The target is an OsmC family peroxiredoxin from Myxococcia: MVEIQVVYEGDLHTRCTHGPSGSALETDAPKDNEGRGERFSPTDLLATSLGSCMLTTMGILARRRGWAFEGARARVEKHMVATPERRIGRLVVALELPAVPGEARPLLERAAHACPVKRSLHPDVAVDVHFRWDV

The starting binder is a nanobody (VHH): QVKLQQSGGGLVQPGGSLRLSCAASESISSDYTGGWYRQAPGNQRELVATIFSDGDTYYADSVKGRFTISRDNAKNTVYLQMNNLEPGDTAVYYCNLWRFPSDYGLADYWGQGTQVTVSS

The two are predicted to dock like this:
């Protein structure tokens, strides 16, 4: 069990503290929702978590196998829908990945899809993942 | 503690066939990826074949068309059928099963190794 404390500090701003580590982050509502727009929004954090999760899961396997993986990057696009209600409709993850042995590619791609954040998303959220190797 | 028990292997003439088996000591979730690796003396361990949880496979170029990986999830077992064996296939063969049973915990199991020797 992991406890995260979230405190509303006014102006549609929150401060979040990760209990085990003491690490903190902050959120703002976007300016188009009358927020400050100076931090990630809550839905931006959801999108961020997907990219981070995929890279972390890939990194764990790469580390175990001795494949160099430093410099791997993810670009995540968050696409909202308004109807029937406002929500994330689609997350596009473009993974830009370093050179690895050819046999490593399919294993690492499978590891990315094993990420628990992806498995935890509502089924109606479309997830499009694109792998670009040797970049 | 999950252990992988390998069986099969041995000495065979060129052109012969062998079937390797790799059984987990207890039931494991079927979302694992299975694989066979081999290591000849003085060489690094190399991937031979992979079978993913959905049944998709991957083969090293050196074994395509000759080796077939398969899985039996009910028996927690992965197989390698090796046909038309060549002296270059001589190595110790290791099975591997891996999965992520928790957020970022990698469960990574290796068999003890099975010698395959192909000689005339």
């Amino acid at each position: 069990m992991v406890e995260i404390q979230v405190v509303y500090e006014g102006d549609l701003h929150t401060r979040c503290t990760h209990g085990p580590s003491g690490s903190a982050l902050e959120t703002d509502a976007p300016k188009d929702n009358e927020g400050r727009g100076e931090r990630f929004s809550p839905t931006d954090l959801l999108a961020t978590s997907l990219g981070s999760c995929m890279l972390t899961t890939m990194g764990i396997l790469a580390r175990r196998r001795g494949w160099a993986f430093e410099g791997a990057r993810a670009r995540v696009e968050k696409h909202m829908v308004a109807t029937p209600e406002r929500r994330i409709g689609r997350l596009v993850v473009a993974l830009e990945l370093p050179a690895v042995p050819g046999e490593a590619r399919p294993l690492l791609e499978r590891a990315a899809h094993a990420c628990p954040v992806k498995r935890s998303l509502h089924p109606d959220v479309a997830v499009d993942v694109h792998f670009r190797w040797d970049v | 503690q999950v252990k992988l028990q390998q069986s099969g292997g041995g000495l065979v003439q060129p052109g012969g066939s062998l079937r390797l088996s790799c059984a987990a000591s207890e039931s494991i979730s079927s979302d694992y990826t299975g694989g066979w690796y081999r290591q000849a003396p003085g060489n690094q361990r190399e991937l031979v074949a992979t079978i993913f949880s959905d049944g998709d496979t991957y083969y090293a170029d050196s074994v395509k068309g000759r080796f077939t990986i398969s899985r039996d999830n009910a028996k927690n077992t992965v197989y390698l059928q090796m046909n038309n064996l060549e002296p270059g296939d001589t190595a110790v063969y290791y099975c591997n099963l891996w999965r992520f049973p928790s957020d970022y915990g990698l469960a990574d199991y290796w068999g003890q190794g099975t010698q395959v020797t192909v000689s005339s």

The site is helical, with target Ile60, Leu61, Pro106 and Leu107 offering nonpolar surface and Arg64, Arg65 and Arg110 carrying positive charge. The nanobody meets it with CDR2, CDR3 and some framework. Numbering runs sequentially along each chain, not by an antibody scheme.

All structures and changes in binding here are computed predictions rather than measurements. Each step makes substitutions in the parent, the best binder so far.

## Step 1: positions 99 and 106

Arginine 99 to tryptophan with leucine 106 to methionine, both in CDR3, is predicted to be beneficial. Position 99 has no stable target contact before or after. Met106 lies against target Ile60, Leu61 and Arg64, as leucine does. Binder Phe100 gains target Ala114, while binder Trp98 and Tyr104 lose target Ala111 and Cys53, respectively. Flexible methionine may fit better, but neither substitution can be credited alone. Both carry forward.

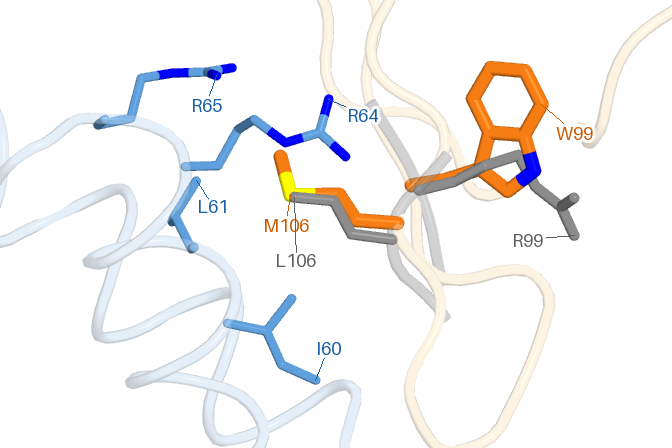
Leucine 106 to methionine and arginine 99 to tryptophan, with old side chains gray, new ones orange, and target Ile60, Leu61, Arg64 and Arg65 blue. Each close-up shows one of several predicted models, with close polar atoms joined by dashes; only those that persist from model to model count as bonds in the text.

## Step 2: position 106

Methionine 106 to valine is predicted to be deleterious. Valine keeps target Ile60 and Arg64 but misses Leu61, suggesting that the short, branched side chain lacks reach. CDR2 also loses contacts with target Leu107 and Glu103. Met106 stays.

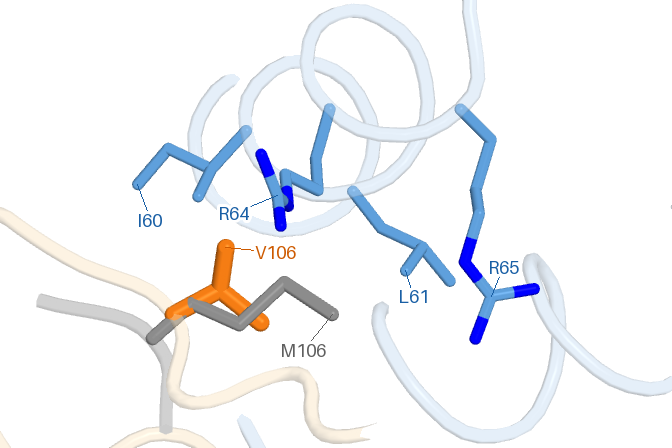
Methionine 106 to valine beside target Ile60, Leu61, Arg64 and Arg65.

## Step 3: position 52

For phenylalanine 52 to isoleucine, in CDR2, the predicted effect is deleterious. The ring spans target Pro106, Leu107 and Arg110, whereas isoleucine reaches only Arg110, and binder Asp54 loses its salt bridge to that arginine. Hydrophobicity alone seems insufficient, and the parent stands.

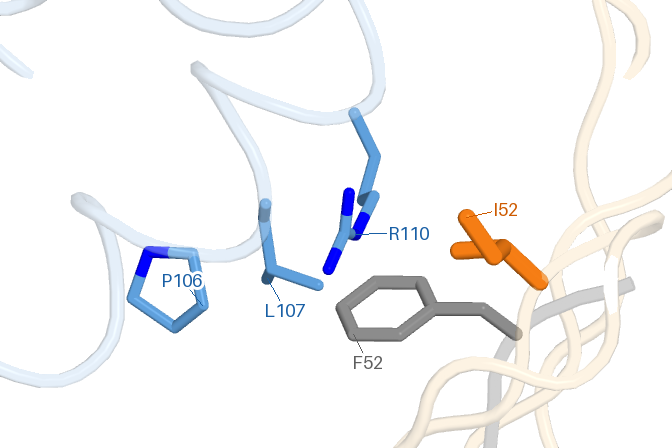
Phenylalanine 52 to isoleucine with target Pro106, Leu107 and Arg110.

## Step 4: positions 50 and 108

Threonine 50 to valine with aspartate 108 to asparagine is predicted to be strongly deleterious. In the parent, CDR2's Thr50 touches target Leu107, and CDR3's Asp108 forms salt bridges with target Arg64 and Arg65. The variant cannot be placed reliably on the target. Losing the negative charge is a plausible cause, though valine may contribute. Neither is kept.

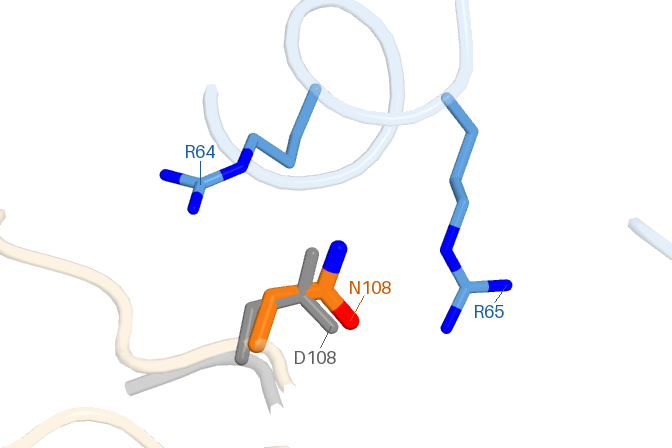
Aspartate 108 to asparagine with target Arg64 and Arg65.

## Step 5: positions 98 and 100

Together, tryptophan 98 to tyrosine and phenylalanine 100 to tryptophan are predicted to be beneficial. In CDR3, Tyr98 keeps target Leu61 but loses Leu107, and Trp100 keeps target Thr57 and Ile60 but loses Ala111 and Ala114. Binder Tyr104 regains target Cys53, while binder Asp108 loses its packing against target Arg64. These changes, mostly losses, do not explain the gain. The pair enters the parent.

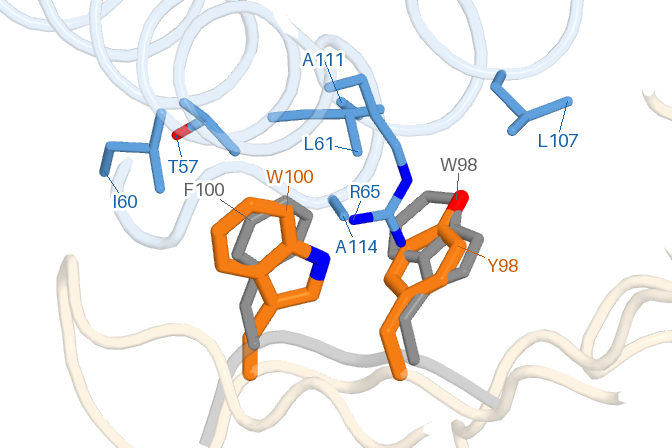
Tryptophan 98 to tyrosine and phenylalanine 100 to tryptophan among target residues including Thr57, Ile60, Leu61 and Leu107.

## Step 6: positions 31 and 52

Aspartate 31 to tryptophan plus phenylalanine 52 to aspartate has a strongly deleterious predicted effect. No trustworthy binding arrangement emerges. The pair removes both CDR1's salt bridge to target Arg119 and the ring covering target Pro106, Leu107 and Arg110. Either loss could matter, and the parent is unchanged.

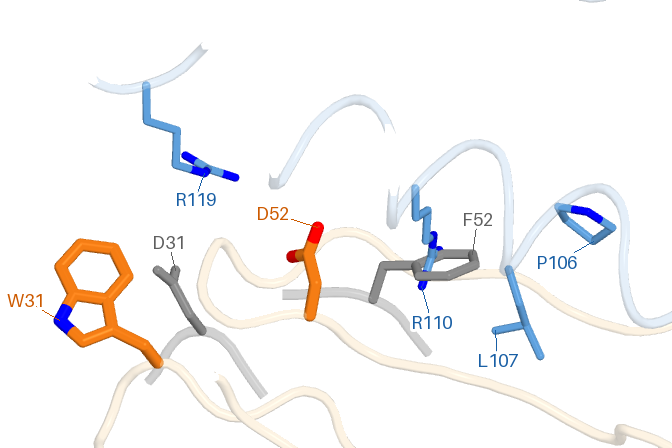
Phenylalanine 52 to aspartate and aspartate 31 to tryptophan with target Pro106, Leu107, Arg110 and Arg119.

## Step 7: position 101

Proline 101 to valine is predicted to be beneficial. Neither residue touches the target consistently, so the effect may be indirect, with CDR3 settling differently once proline's backbone constraint is gone. Framework Tyr37 gains a hydrogen bond to target Arg65, binder Tyr98 reaches target Leu107, and binder Trp100 reaches target Leu61. Binder Asp31 and Tyr58 let go of target Arg119 and Glu103, respectively. Val101 carries forward.

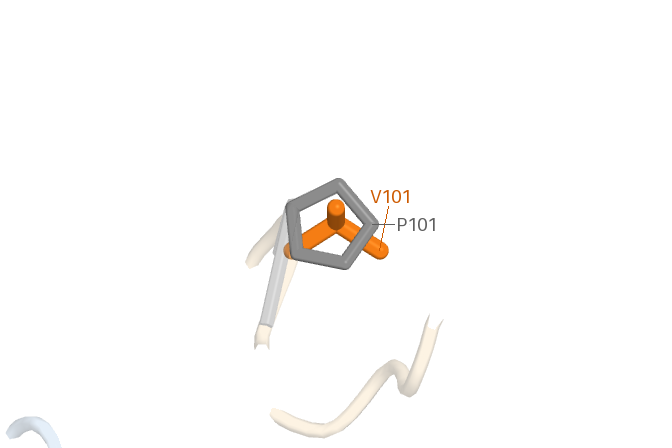
Proline 101 to valine, with no target residue near enough to draw.

## Step 8: position 52

With phenylalanine 52 to histidine, the prediction is strongly deleterious. Histidine touches and hydrogen bonds to target Arg110 but gives up Pro106 and Leu107, and binder Tyr98 loses target Leu61. The polar bond apparently cannot replace the nonpolar coverage, so Phe52 stays.

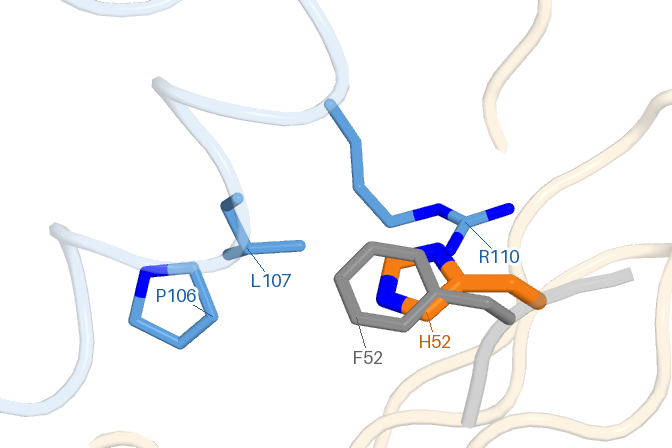
Phenylalanine 52 to histidine beside target Pro106, Leu107 and Arg110.

## Step 9: position 52

Phenylalanine 52 to glutamate is predicted to be strongly deleterious and is dropped. Glutamate forms a salt bridge with target Arg110 but leaves Pro106 and Leu107. Binder Tyr98 and Trp110 also lose target Leu107 and Arg65, respectively. Isoleucine, histidine and glutamate all forfeit the same nonpolar patch, and the polar two fare worse, suggesting that covering it matters more than pairing with the arginine.

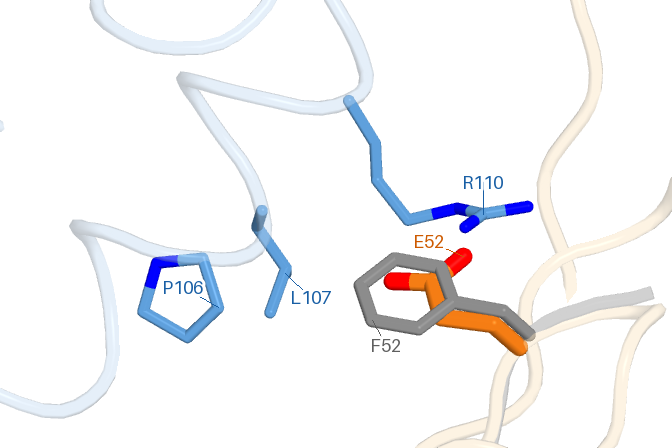
Phenylalanine 52 to glutamate near target Pro106, Leu107 and Arg110.

## Step 10: position 104

Tyrosine 104 to glutamate, in CDR3, is predicted to be deleterious. Tyrosine rests on target Cys53, Thr56, Ile60 and Pro116, of which glutamate retains only Thr56 and Ile60. A narrower, charged side chain probably suits this uncharged surface less well. The parent keeps Tyr104.

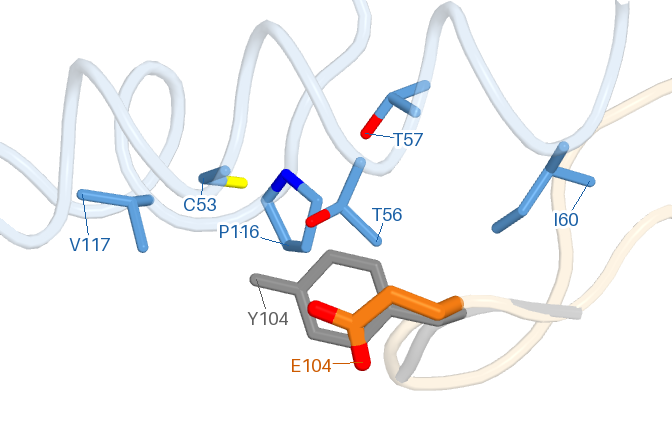
Tyrosine 104 to glutamate with target Cys53, Thr56, Thr57, Ile60, Pro116 and Val117.

## Step 11: positions 98 and 104

Combining tyrosine 98 to threonine with tyrosine 104 to proline is predicted to be strongly deleterious. Thr98 leaves target Leu61 and Leu107 and only grazes Arg65. Pro104 holds none of tyrosine's contacts, and binder Met106 loses target Ile60. Removing two rings likely strips much of CDR3's packing, and proline may also distort the loop. Both are discarded.

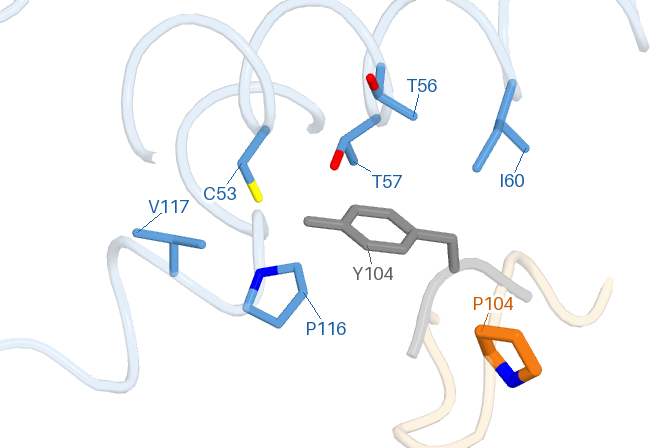
Tyrosine 104 to proline among target residues including Cys53, Thr56, Ile60 and Pro116.

## Step 12: position 103

The predicted effect of aspartate 103 to tyrosine is deleterious. This CDR3 aspartate only brushes target Pro116, and tyrosine finds no lasting partner, while binder Asp108 regains packing against target Arg64. The contacts offer no clear explanation. Asp103 remains.

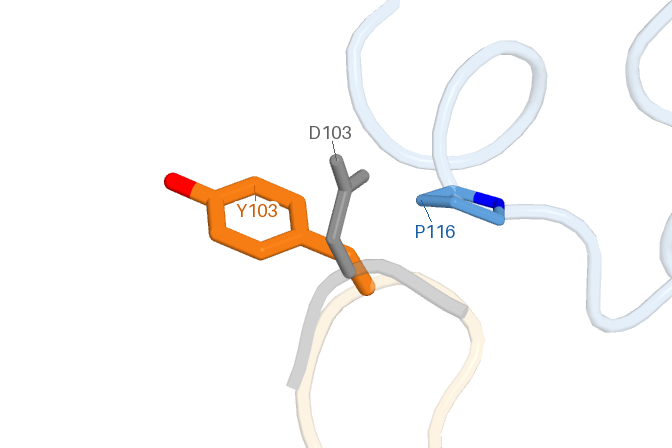
Aspartate 103 to tyrosine near target Pro116.

## Step 13: position 104

Tyrosine 104 to tryptophan is predicted to be deleterious. Both rings touch target Cys53, Thr56, Ile60 and Pro116. Binder Asp31 and Tyr58 recover target Arg119 and Glu103, but binder Tyr98 and Trp110 lose target Leu107 and Arg65. The larger ring may shift the binder away from more useful contacts. The parent stands.

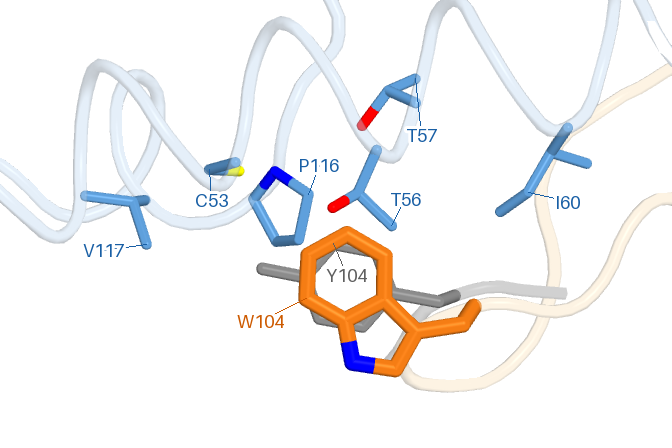
Tyrosine 104 to tryptophan beside target residues including Cys53, Thr56, Ile60 and Pro116.

## Step 14: positions 96 and 103

Asparagine 96 to arginine with aspartate 103 to histidine comes out strongly deleterious in the prediction. The variant's placement is too uncertain to assign contacts. In the parent, CDR3's Asn96 hydrogen bonds to target Arg65, so an arginine there could bring crowding and charge repulsion. Losing binder Asp103 may also cost something, and neither substitution is retained.

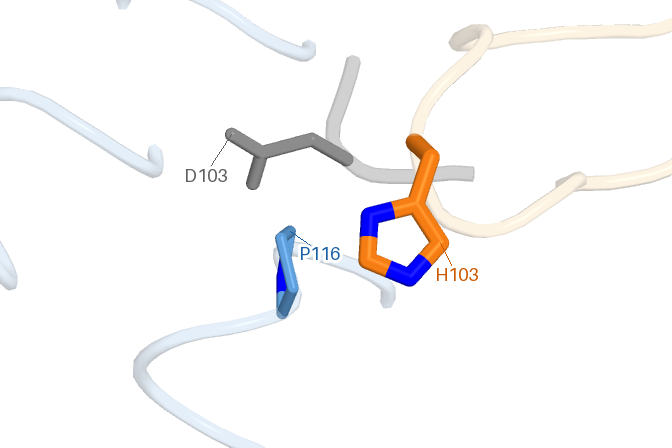
Aspartate 103 to histidine near target Pro116, with the variant laid onto the parent's pose.

## Step 15: position 98

Tyrosine 98 to tryptophan, a return to the starting residue, is predicted to be deleterious. Tryptophan keeps target Leu61 but loses Leu107. Binder Tyr37 loses its hydrogen bond to target Arg65, and binder Leu47 and Phe52 lose target Leu107 and Pro106, although binder Tyr58 regains target Glu103. The smaller ring appears to fit better alongside binder Trp100 and Val101, and Tyr98 stays.

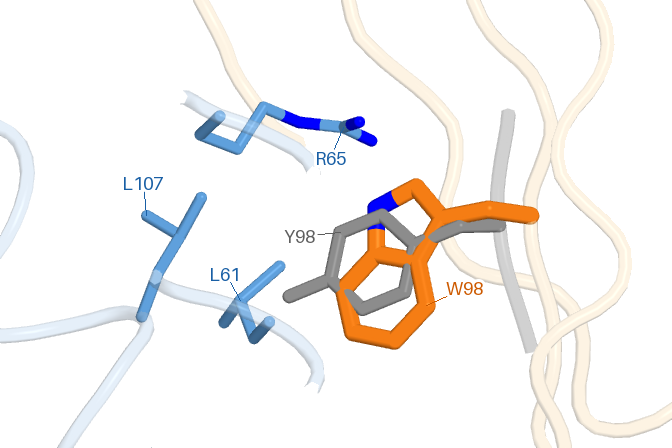
Tyrosine 98 to tryptophan with target Leu61, Arg65 and Leu107.

## The resulting design

The best design is the parent from step 7: QVKLQQSGGGLVQPGGSLRLSCAASESISSDYTGGWYRQAPGNQRELVATIFSDGDTYYADSVKGRFTISRDNAKNTVYLQMNNLEPGDTAVYYCNLYWWVSDYGMADYWGQGTQVTVSS

It differs from the start by Tyr98, Trp99, Trp100, Val101 and Met106. Its predicted binding is far better, and its interface is modelled with confidence.

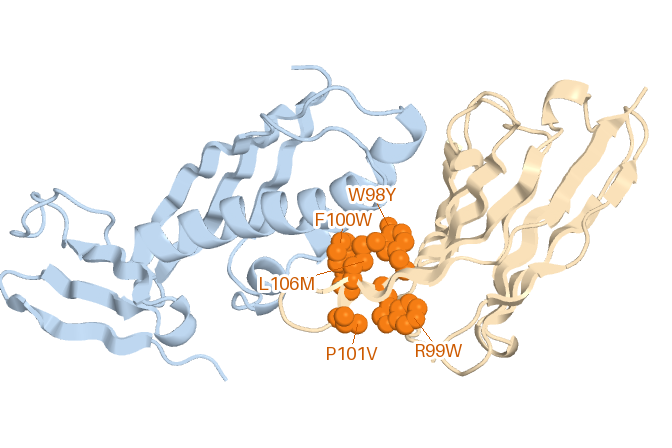
The final complex, with the target pale blue, the binder pale orange and side chains that differ from the start as orange spheres.

## What this target wants

The predictions favor aromatic coverage of the target's nonpolar surfaces. Binder Phe52 covers target Pro106, Leu107 and Arg110, and outperforms every replacement tried. In CDR3, Tyr98 spans target Leu61 and Leu107, Trp100 covers target Thr57, Ile60, Leu61, Ala111 and Ala114, and Tyr104 covers target Cys53, Thr56, Ile60 and Pro116. Binder position 106 favors a long nonpolar side chain that reaches target Leu61, and position 101 favors valine over proline despite lacking stable contact.

In the favored model, the target's arginines have acidic or polar partners. Binder Asp108 pairs with target Arg64 and Arg65, binder Asp54 and Asp56 pair with target Arg110, and binder Tyr37 and Asn96 hydrogen bond to target Arg65.

The predictions disfavor trading the rings at binder positions 52 and 104 for smaller or charged residues, enlarging Tyr98 or Tyr104 to tryptophan, shortening Met106 to valine, and replacing Asp103. Neutralizing Asp108 or putting a positive charge at position 96 also looks risky, though that evidence comes only from paired substitutions.